User: The target is the 16S rRNA methyltransferase RsmD from Nitrospirota: MRVIAGEAKGRRLKSPRGAETRPTSDKVKEALFSILGSRVVDARMLDLFAGTGAIGIEALSRGAARVDFVESDRAIADILEKNLAACGFQGRAEIHRTDAFRFLKQSRGPYDLIFADPPYHAWQLKKLLPAVERGAMISPGGLLIVEHFRRIALPNPIGTLQAVRSYEYGDTVLTLYHGERSK

The starting design is a 69-residue minibinder: MTEEEELERLEEEIGKEMIAIEDEYLRLKDAGDKEAARKFLYESIERTAKKYPKLRHELGEEYLSEIIQ

This is the structural model for those sequences.
């Protein structure tokens, strides 16, 4: 996968042979950042299922201030670290080598953008999405973006998070939640 | 082991079991037998709820609707 735009445009990102994670296609990544537009500039972002960094690194390349990457697989996190180093982004990135649930229990934020490409099982989504709402503070006007299969229904609302739009790219959907705080 | 630590362990166990059940449900559904898939799912859910009574509330209709949809 290649960085599409910005500071690291054109750099190829290393990926593991036989990776267990499903990388976001170049088409979906391009569409995501077209949707986000200038919201990326100076944003603090969370890439909750980072993989090799395709989404978070693109955000850094396009001017994100910082990205927290969460990746539990040691081998994949090592590749992510190498990709960040190759792009020169180590100073604006933090890698959390833990699973998403443990990360979210630490209550971090605020984030302007949260991206989640979670496993597709309903059990994991059932536990994850409320944990995001409680454990990752979203800035006023911030967005949670969930990449998921079209056949998987997501809840609306997720606590105080309201789904505002969905975009379909074949069997892949990007669903955006608006992050208003009730308290 | 505290009660909170025990519940976390049980949630991990039930989660692994439910992931496997969801995979089999989808396999049966994609094979074209929706009735068999639903029967398998409800029977598996009931068995799992009996095995983990402290977490039975996690296996209610809201969760089932997310799988079936």
């Amino acid at each position: 996968m290649r960085v599409i735009a910005g500071e690291a445009k054109g750099r190829r990102l290393k990926s593991p042979r036989g990776a267990e994670t499903r990388p976001t296609s170049d088409k979906v990544k391009e569409a995501l950042f077209s949707i986000l537009g200038s919201r990326v500039v100076d944003a603090r972002m969370l890439d909750l299922f980072a993989g090799t960094g395709a989404i978070g690194i693109e955000a850094l390349s396009r001017g994100a201030a910082r990205v927290d990457f969460v990746e539990s697989d040691r081998a994949i996190a090592d590749i992510l670290e190498k990709n960040l180093a190759a792009c020169g982004f180590q100073g604006r990135a933090e890698i959390h080598r833990t699973d998403a649930f443990r990360f979210l229990k630490q209550s971090r934020g605020p984030y302007d953008l949260i991206f989640a490409d979670p496993p597709y099982h309903a059990w994991q989504l059932k536990k994850l999405l409320p944990a995001v709402e409680r454990g990752a503070m979203i800035s006023p006007g911030g967005l949670l973006i969930v990449e998921h299969f079209r056949r998987i229904a997501l809840p609306n609302p997720i606590g105080t998070l309201q789904a505002v739009r969905s975009y379909e790219y074949g069997d892949t959907v990007l669903t955006l939640y608006h992050g208003e705080r009730s308290k | 082991m505290t009660e909170e630590e025990e519940l976390e362990r049980l949630e991990e166990e039930i989660g692994k079991e439910m992931i496997a059940i969801e995979d089999e449900y989808l396999r049966l559904k994609d094979a074209g037998d929706k009735e068999a898939a639903r029967k398998f799912l409800y029977e598996s859910i009931e068995r799992t709820a009996k095995k983990y009574p402290k977490l039975r509330h996690e296996l209610g209709e809201e969760y089932l609707s997310e799988i079936i949809q």

Where do they meet?

Reply: The binder's helices gather around target Trp123 and its neighbours His121 and Ala122, bordered by the positively charged Lys105, Lys126, Lys127 and Arg151. Residues numbered above 100 are the target's, and all others named here are the binder's. Every structure and binding outcome we discuss is computed rather than measured.

User: Call the best design so far the template. Glu22 lies against His121 and Ala122 and hydrogen-bonds to the backbone of Ala122 and Trp123. Glu58 touches Trp123 and pairs with Lys126 and Lys127, while Gln69 grazes Arg151 and Ala153. What happens to binding with Glu22Tyr/Glu58Trp/Gln69Thr?

Reply: Predicted binding gets much weaker, with no reliable pose. The aromatic replacements probably sacrifice hydrogen bonds and salt bridges, though no single edit can be blamed.

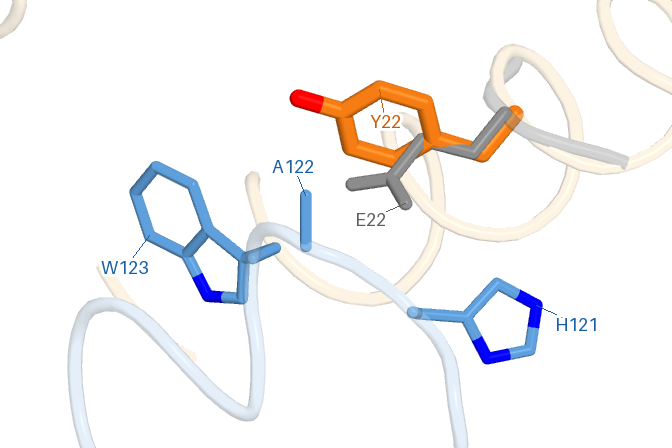
Glu22Tyr is overlaid on the template's pose near His121, Ala122 and Trp123, with the old side chain gray, the new one orange and target residues blue. These views use one predicted model apiece and draw its polar contacts as dashes; the discussion ignores those that don't recur across predictions.

User: Met18 rests on Trp123, Asp23 hydrogen-bonds to Tyr120 and His121, and Glu66 scarcely reaches Ala122. Tell me whether Met18Leu/Asp23Glu/Glu66Met affects binding.

Reply: It seems to: modelled binding improves, and this mutant becomes the template. Leu18 stays on Trp123, and Glu23 bonds to His121. Met66 nestles among Ala122, Leu125, Lys126, Ile152 and Pro155, forming a backbone hydrogen bond with Ala153. Ile67 also settles against Ala122, and Gln69 against Arg151. Filling the largely nonpolar patch around Met66 plausibly helps, but the edits share the credit.

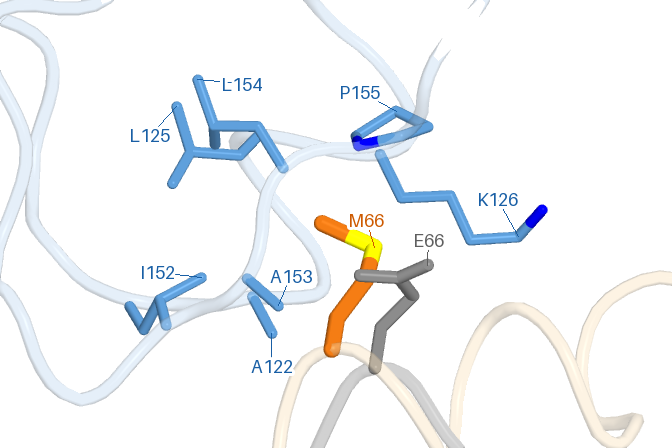
Glu66Met is shown among target Ala122, Leu125, Lys126, Ile152, Ala153 and Pro155.

User: Glu8 forms a salt bridge with Lys105, and Glu58 now touches Trp123 and pairs with Lys127. Does Glu8Lys/Glu58Arg do anything to binding at all?

Reply: Yes, it greatly weakens predicted binding, leaving no dependable placement. Reversing both charges together may bring too much positive charge near the target's lysines, which need not hold for each reversal alone.

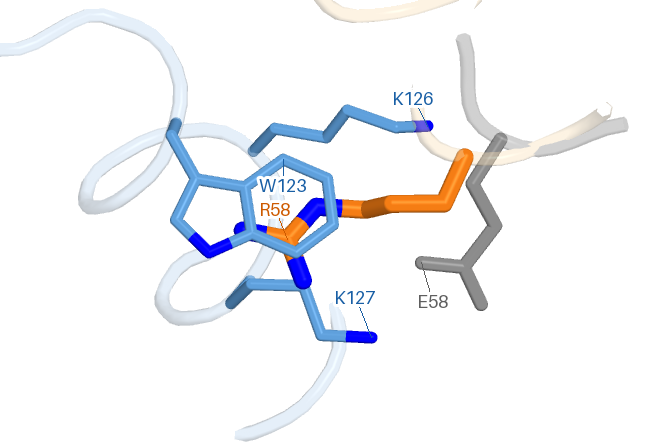
Glu58Arg is overlaid on the template's pose beside target Trp123, Lys126 and Lys127.

User: Ile19 contacts His121 and Gln124, and Glu58 still meets Trp123 and Lys127. Is Ile19Thr/Glu58Lys a poorer binder than the template?

Reply: No, it is predicted to be better, and both edits carry forward. Thr19 keeps the His121 contact and hydrogen-bonds to Gln124. Lys58 loses the salt bridge but stays against Trp123, while Glu11 gains packing with Trp123 and Lys127 and a backbone hydrogen bond to Trp123. These gains may outweigh the lost charge pair.

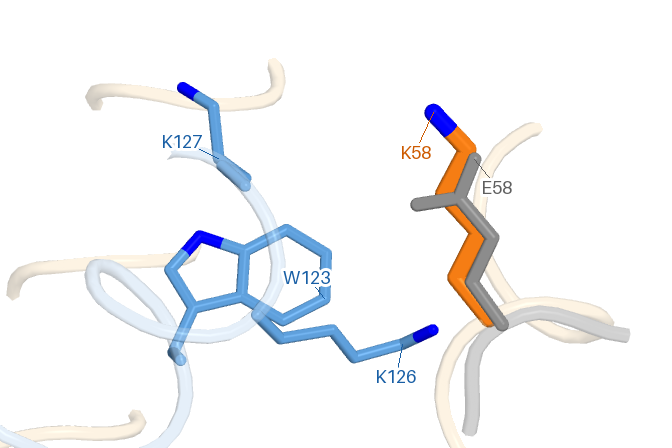
Glu58Lys appears with target Trp123, Lys126 and Lys127.

User: Besides those contacts, Glu11 has a salt bridge to Lys127, and Glu22 still grips the backbone of Ala122 and Trp123. Characterise the effect of Glu11Lys/Glu22Asp.

Reply: Strongly unfavourable: computed binding suffers, and no clear pose emerges. Lysine may repel Lys127, and aspartate, one carbon shorter than glutamate, may fall short of the backbone.

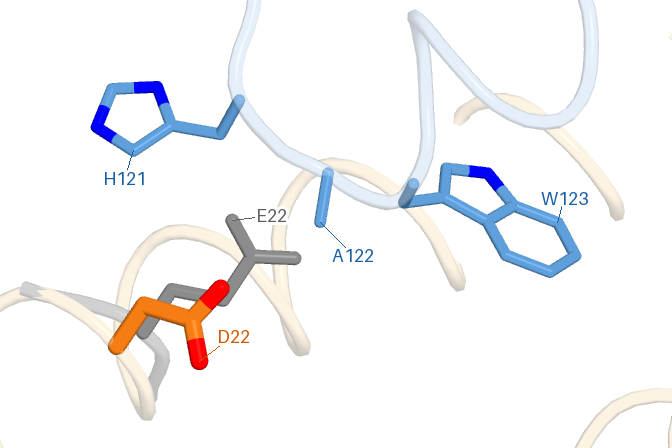
Glu22Asp is overlaid on the template's pose near target His121, Ala122 and Trp123.

User: Ile14 and Leu18 both lean on Trp123. What happens if we go with Ile14Arg/Leu18Phe?

Reply: Binding is expected to get far weaker, and the binder's position is uncertain. A charge and a rigid ring together probably disrupt the snug nonpolar seat around the tryptophan.

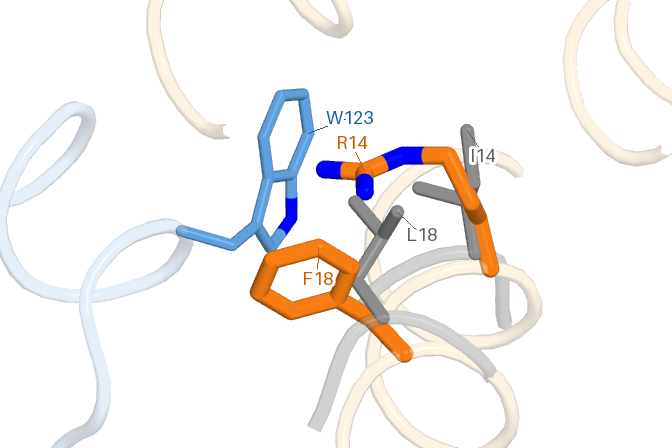
Ile14Arg/Leu18Phe is overlaid on the template's pose around target Trp123.

User: Leu26 lies along Arg151, and Met66 occupies the patch by Leu125 and Pro155. Tell me whether Leu26Ile/Met66Tyr affects binding.

Reply: It seems to: predicted binding weakens sharply, without a trustworthy pose. Tyrosine may be too bulky where flexible methionine fits, and isoleucine's branching could disturb the Arg151 contact.

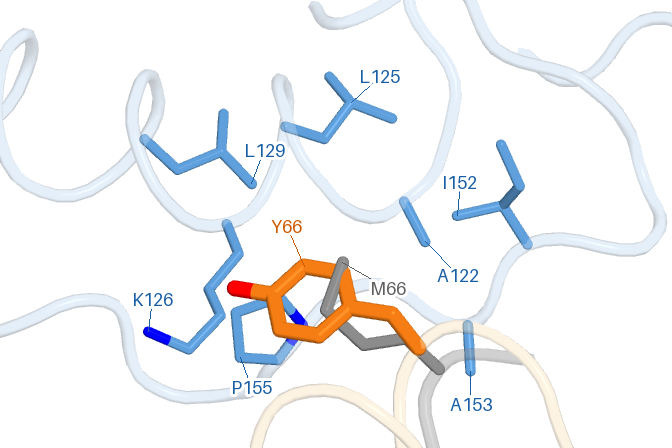
Met66Tyr is shown with target Ala122, Leu125, Lys126, Ile152 and Pro155.

User: Glu8 pairs with Lys105, and Glu23 touches and hydrogen-bonds to His121. Does Glu8Asp/Glu23Gln do anything?

Reply: Yes, it severely weakens modelled binding, and no convincing complex forms. Shorter reach at position 8 or the lost charge at 23 could be responsible, conservative as both edits look.

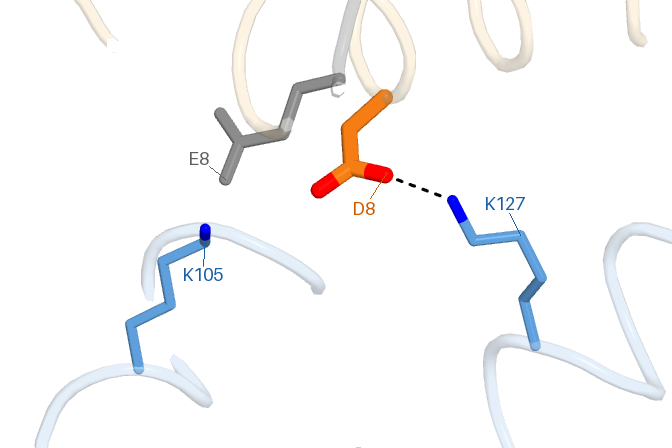
Glu8Asp appears beside target Lys105 and Lys127.

User: Glu8 has that same salt bridge, while Thr19 touches His121 and bonds to Gln124. Is Glu8Phe/Thr19Asn a poorer binder than the template?

Reply: Yes, far poorer in the prediction. The binder adopts a different pose, with Phe8 against His121, Phe149 and Arg151, and Asn19 just brushing Lys127. Losing the original polar contacts while exposing an aromatic ring may encourage the shift.

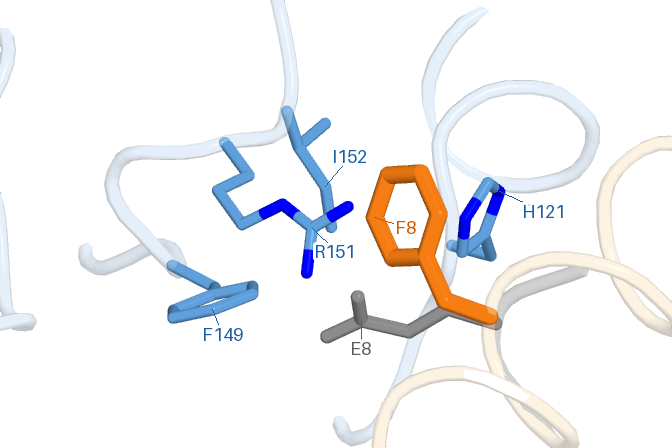
Glu8Phe is shown near target His121, Phe149 and Arg151, with the template overlaid on the mutant's pose.

User: Glu23 both packs against and bonds to His121, and Leu59 touches Trp123. Characterise the effect of Glu23Asp/Leu59Val.

Reply: Unfavourable: predicted binding suffers greatly. Asp23 keeps the hydrogen bond but loses the packing, Val59 still meets Trp123, and binder Asp30 loses its salt bridge to Arg151. Shorter side chains may loosen the fit, though these modest changes hardly explain so large a drop.

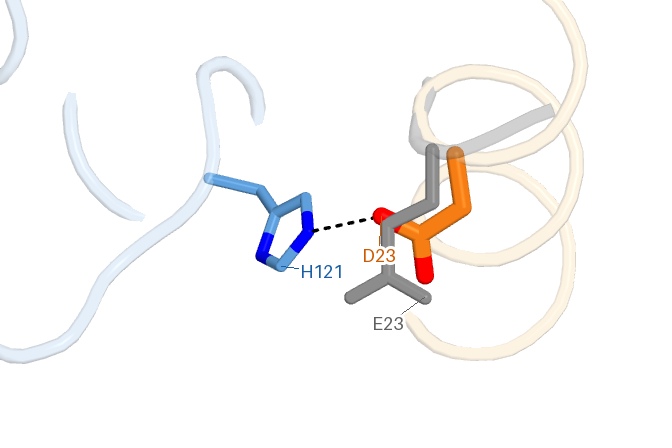
Glu23Asp is shown beside target His121.

User: Glu22 bonds to the backbone of Ala122 and Trp123, and Gln69 now to that of Arg150 and Arg151. What happens with Glu22Asp/Gln69Asn?

Reply: Computed binding gets much weaker, with no settled pose. Each edit keeps its functional group but removes a carbon, suggesting that reach matters. Both mutants containing Asp22 fare badly, although neither isolates it.

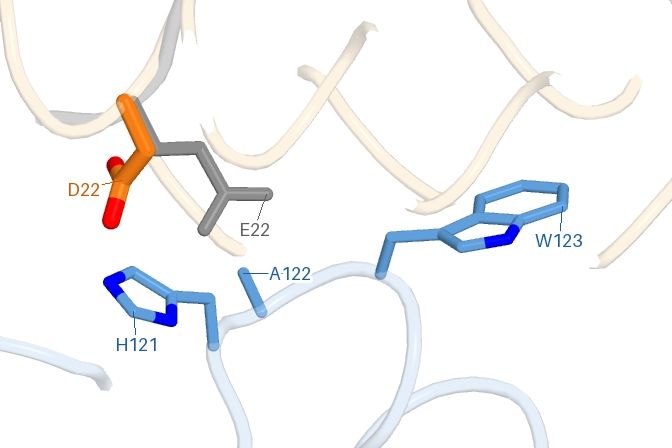
Glu22Asp is laid onto the template's pose alongside target His121, Ala122 and Trp123.

User: Tyr63 spans Ala122, Trp123 and Lys126, and Glu23 holds His121. Tell me whether Glu23Asp/Tyr63Asp affects binding.

Reply: It seems to: predicted binding falls steeply, and the binder cannot be placed reliably. Aspartate probably cannot replace tyrosine's broad packing surface, even near a lysine, and shortening residue 23 may add to the loss.

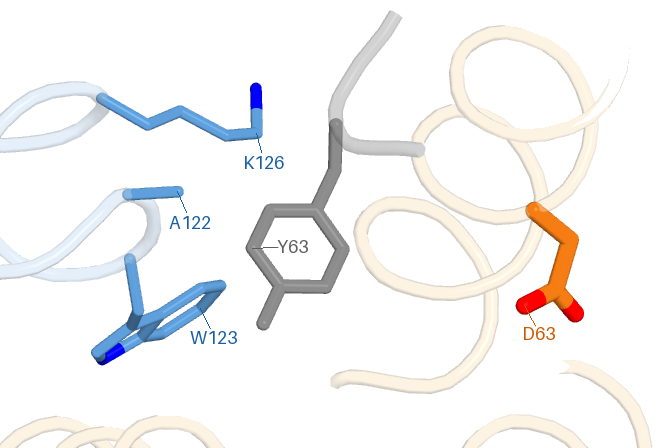
Tyr63Asp is overlaid on the template's pose near target Ala122, Trp123 and Lys126.

User: Gly15 lightly touches Trp123 and Gln124, and Met66 sits in its patch. Does Gly15Asp/Met66Ile do anything to binding?

Reply: Yes, it is predicted to weaken it greatly, leaving the pose unresolved. Aspartate may crowd the target where glycine leaves room, and branched isoleucine lacks methionine's reach.

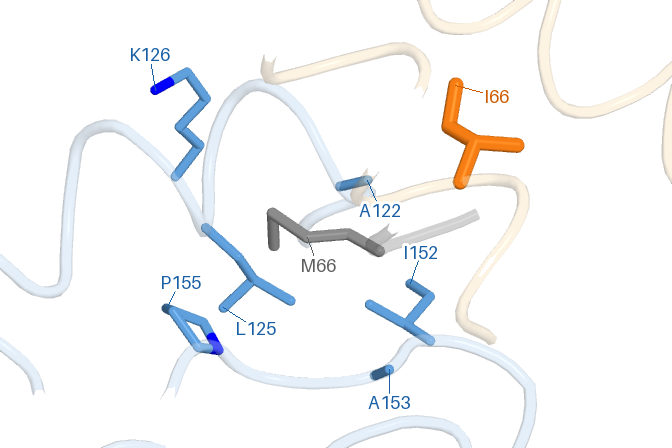
Met66Ile is overlaid on the template's pose among target Ala122, Leu125, Ile152 and Pro155.

User: Leu18 contacts Trp123, Met66 fills that patch, and Ile67 rests on Ala122. Is Leu18Val/Met66Trp/Ile67Tyr a poorer binder than the template?

Reply: Yes, a much poorer one as modelled, with no credible arrangement. Valine may cover less of Trp123, while two large rings likely crowd the surface around Ala122.

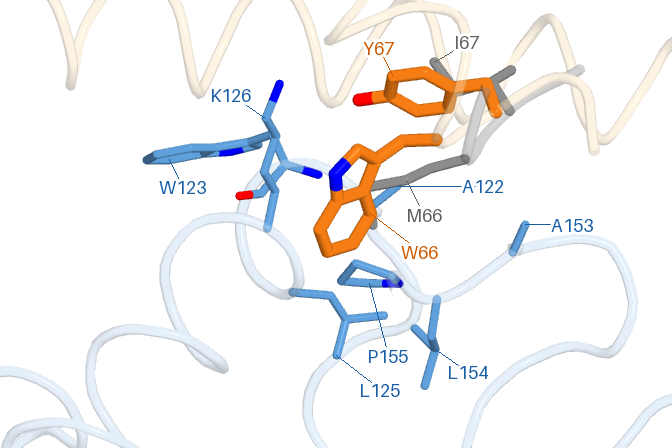
Met66Trp/Ile67Tyr appears with target Ala122, Trp123, Leu125, Lys126 and Pro155.

User: Thr19 touches His121 and bonds to Gln124, and Lys58 lies against Trp123. Characterise the effect of Thr19Gly/Lys58Glu.

Reply: Favourable: predicted binding improves, making this the template. Gly19 only skims His121, while Glu58 keeps the Trp123 contact and forms salt bridges with Lys126 and Lys127. Matching those charges plausibly helps, and the Gln124 hydrogen bond appears dispensable.

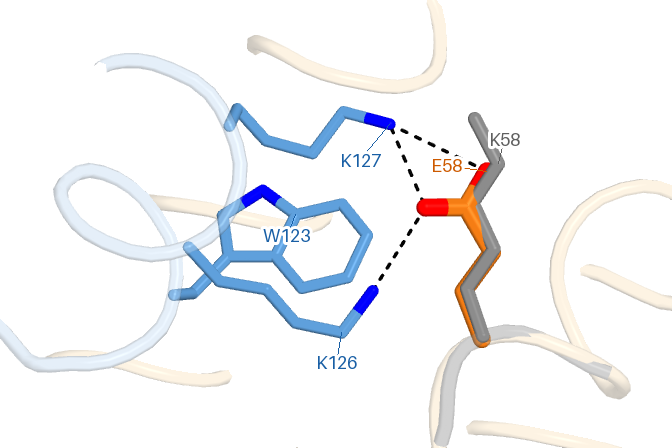
Lys58Glu is shown with target Trp123, Lys126 and Lys127.

User: Which design is best overall?

Reply: Met18Leu/Ile19Gly/Asp23Glu/Glu66Met, which has a confidently modelled interface and is predicted to bind far better than the start. With glutamate back at 58, it differs from the Met18Leu/Asp23Glu/Glu66Met template only by Ile19Gly, so the predictions prefer glycine to isoleucine there.

Its sequence is: MTEEEELERLEEEIGKELGAIEEEYLRLKDAGDKEAARKFLYESIERTAKKYPKLRHELGEEYLSMIIQ

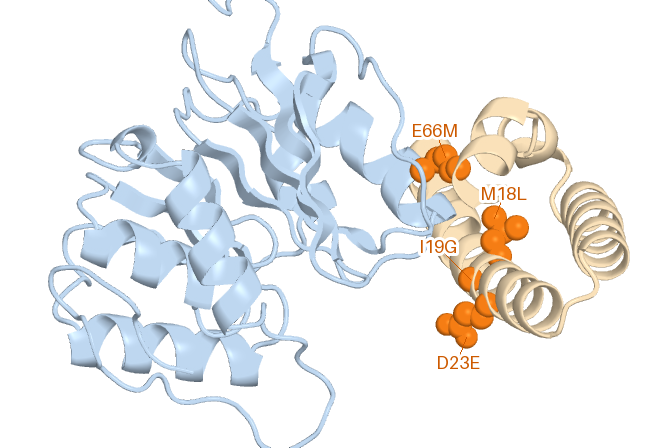
The whole final complex shows the target in pale blue and the binder in pale orange, with side chains that differ from the start as orange spheres.

User: What does this target want from a binder?

Reply: The predictions favour enclosing Trp123 with aliphatic side chains at 14, 18 and 59 and tyrosine at 63. They favour flexible methionine at 66 for the patch around Leu125 and Pro155, Ile67 against Ala122, and glycine at 15 and 19.

Around that core they prefer glutamates: at 22 to reach the backbone of Ala122 and Trp123, at 23 for His121, and at 8, 11 and 58 for the target's lysines, although 58 also accommodates lysine. Leu26 and Asp30 engage Arg151.

Because the edits come in groups, most individual preferences remain inferences. Taken together, the predictions argue against shortening the glutamates at 8, 22 and 23, reversing the charge at 8 or 11, placing charges at 14, 15 or 63, and putting rings or branched side chains at 66.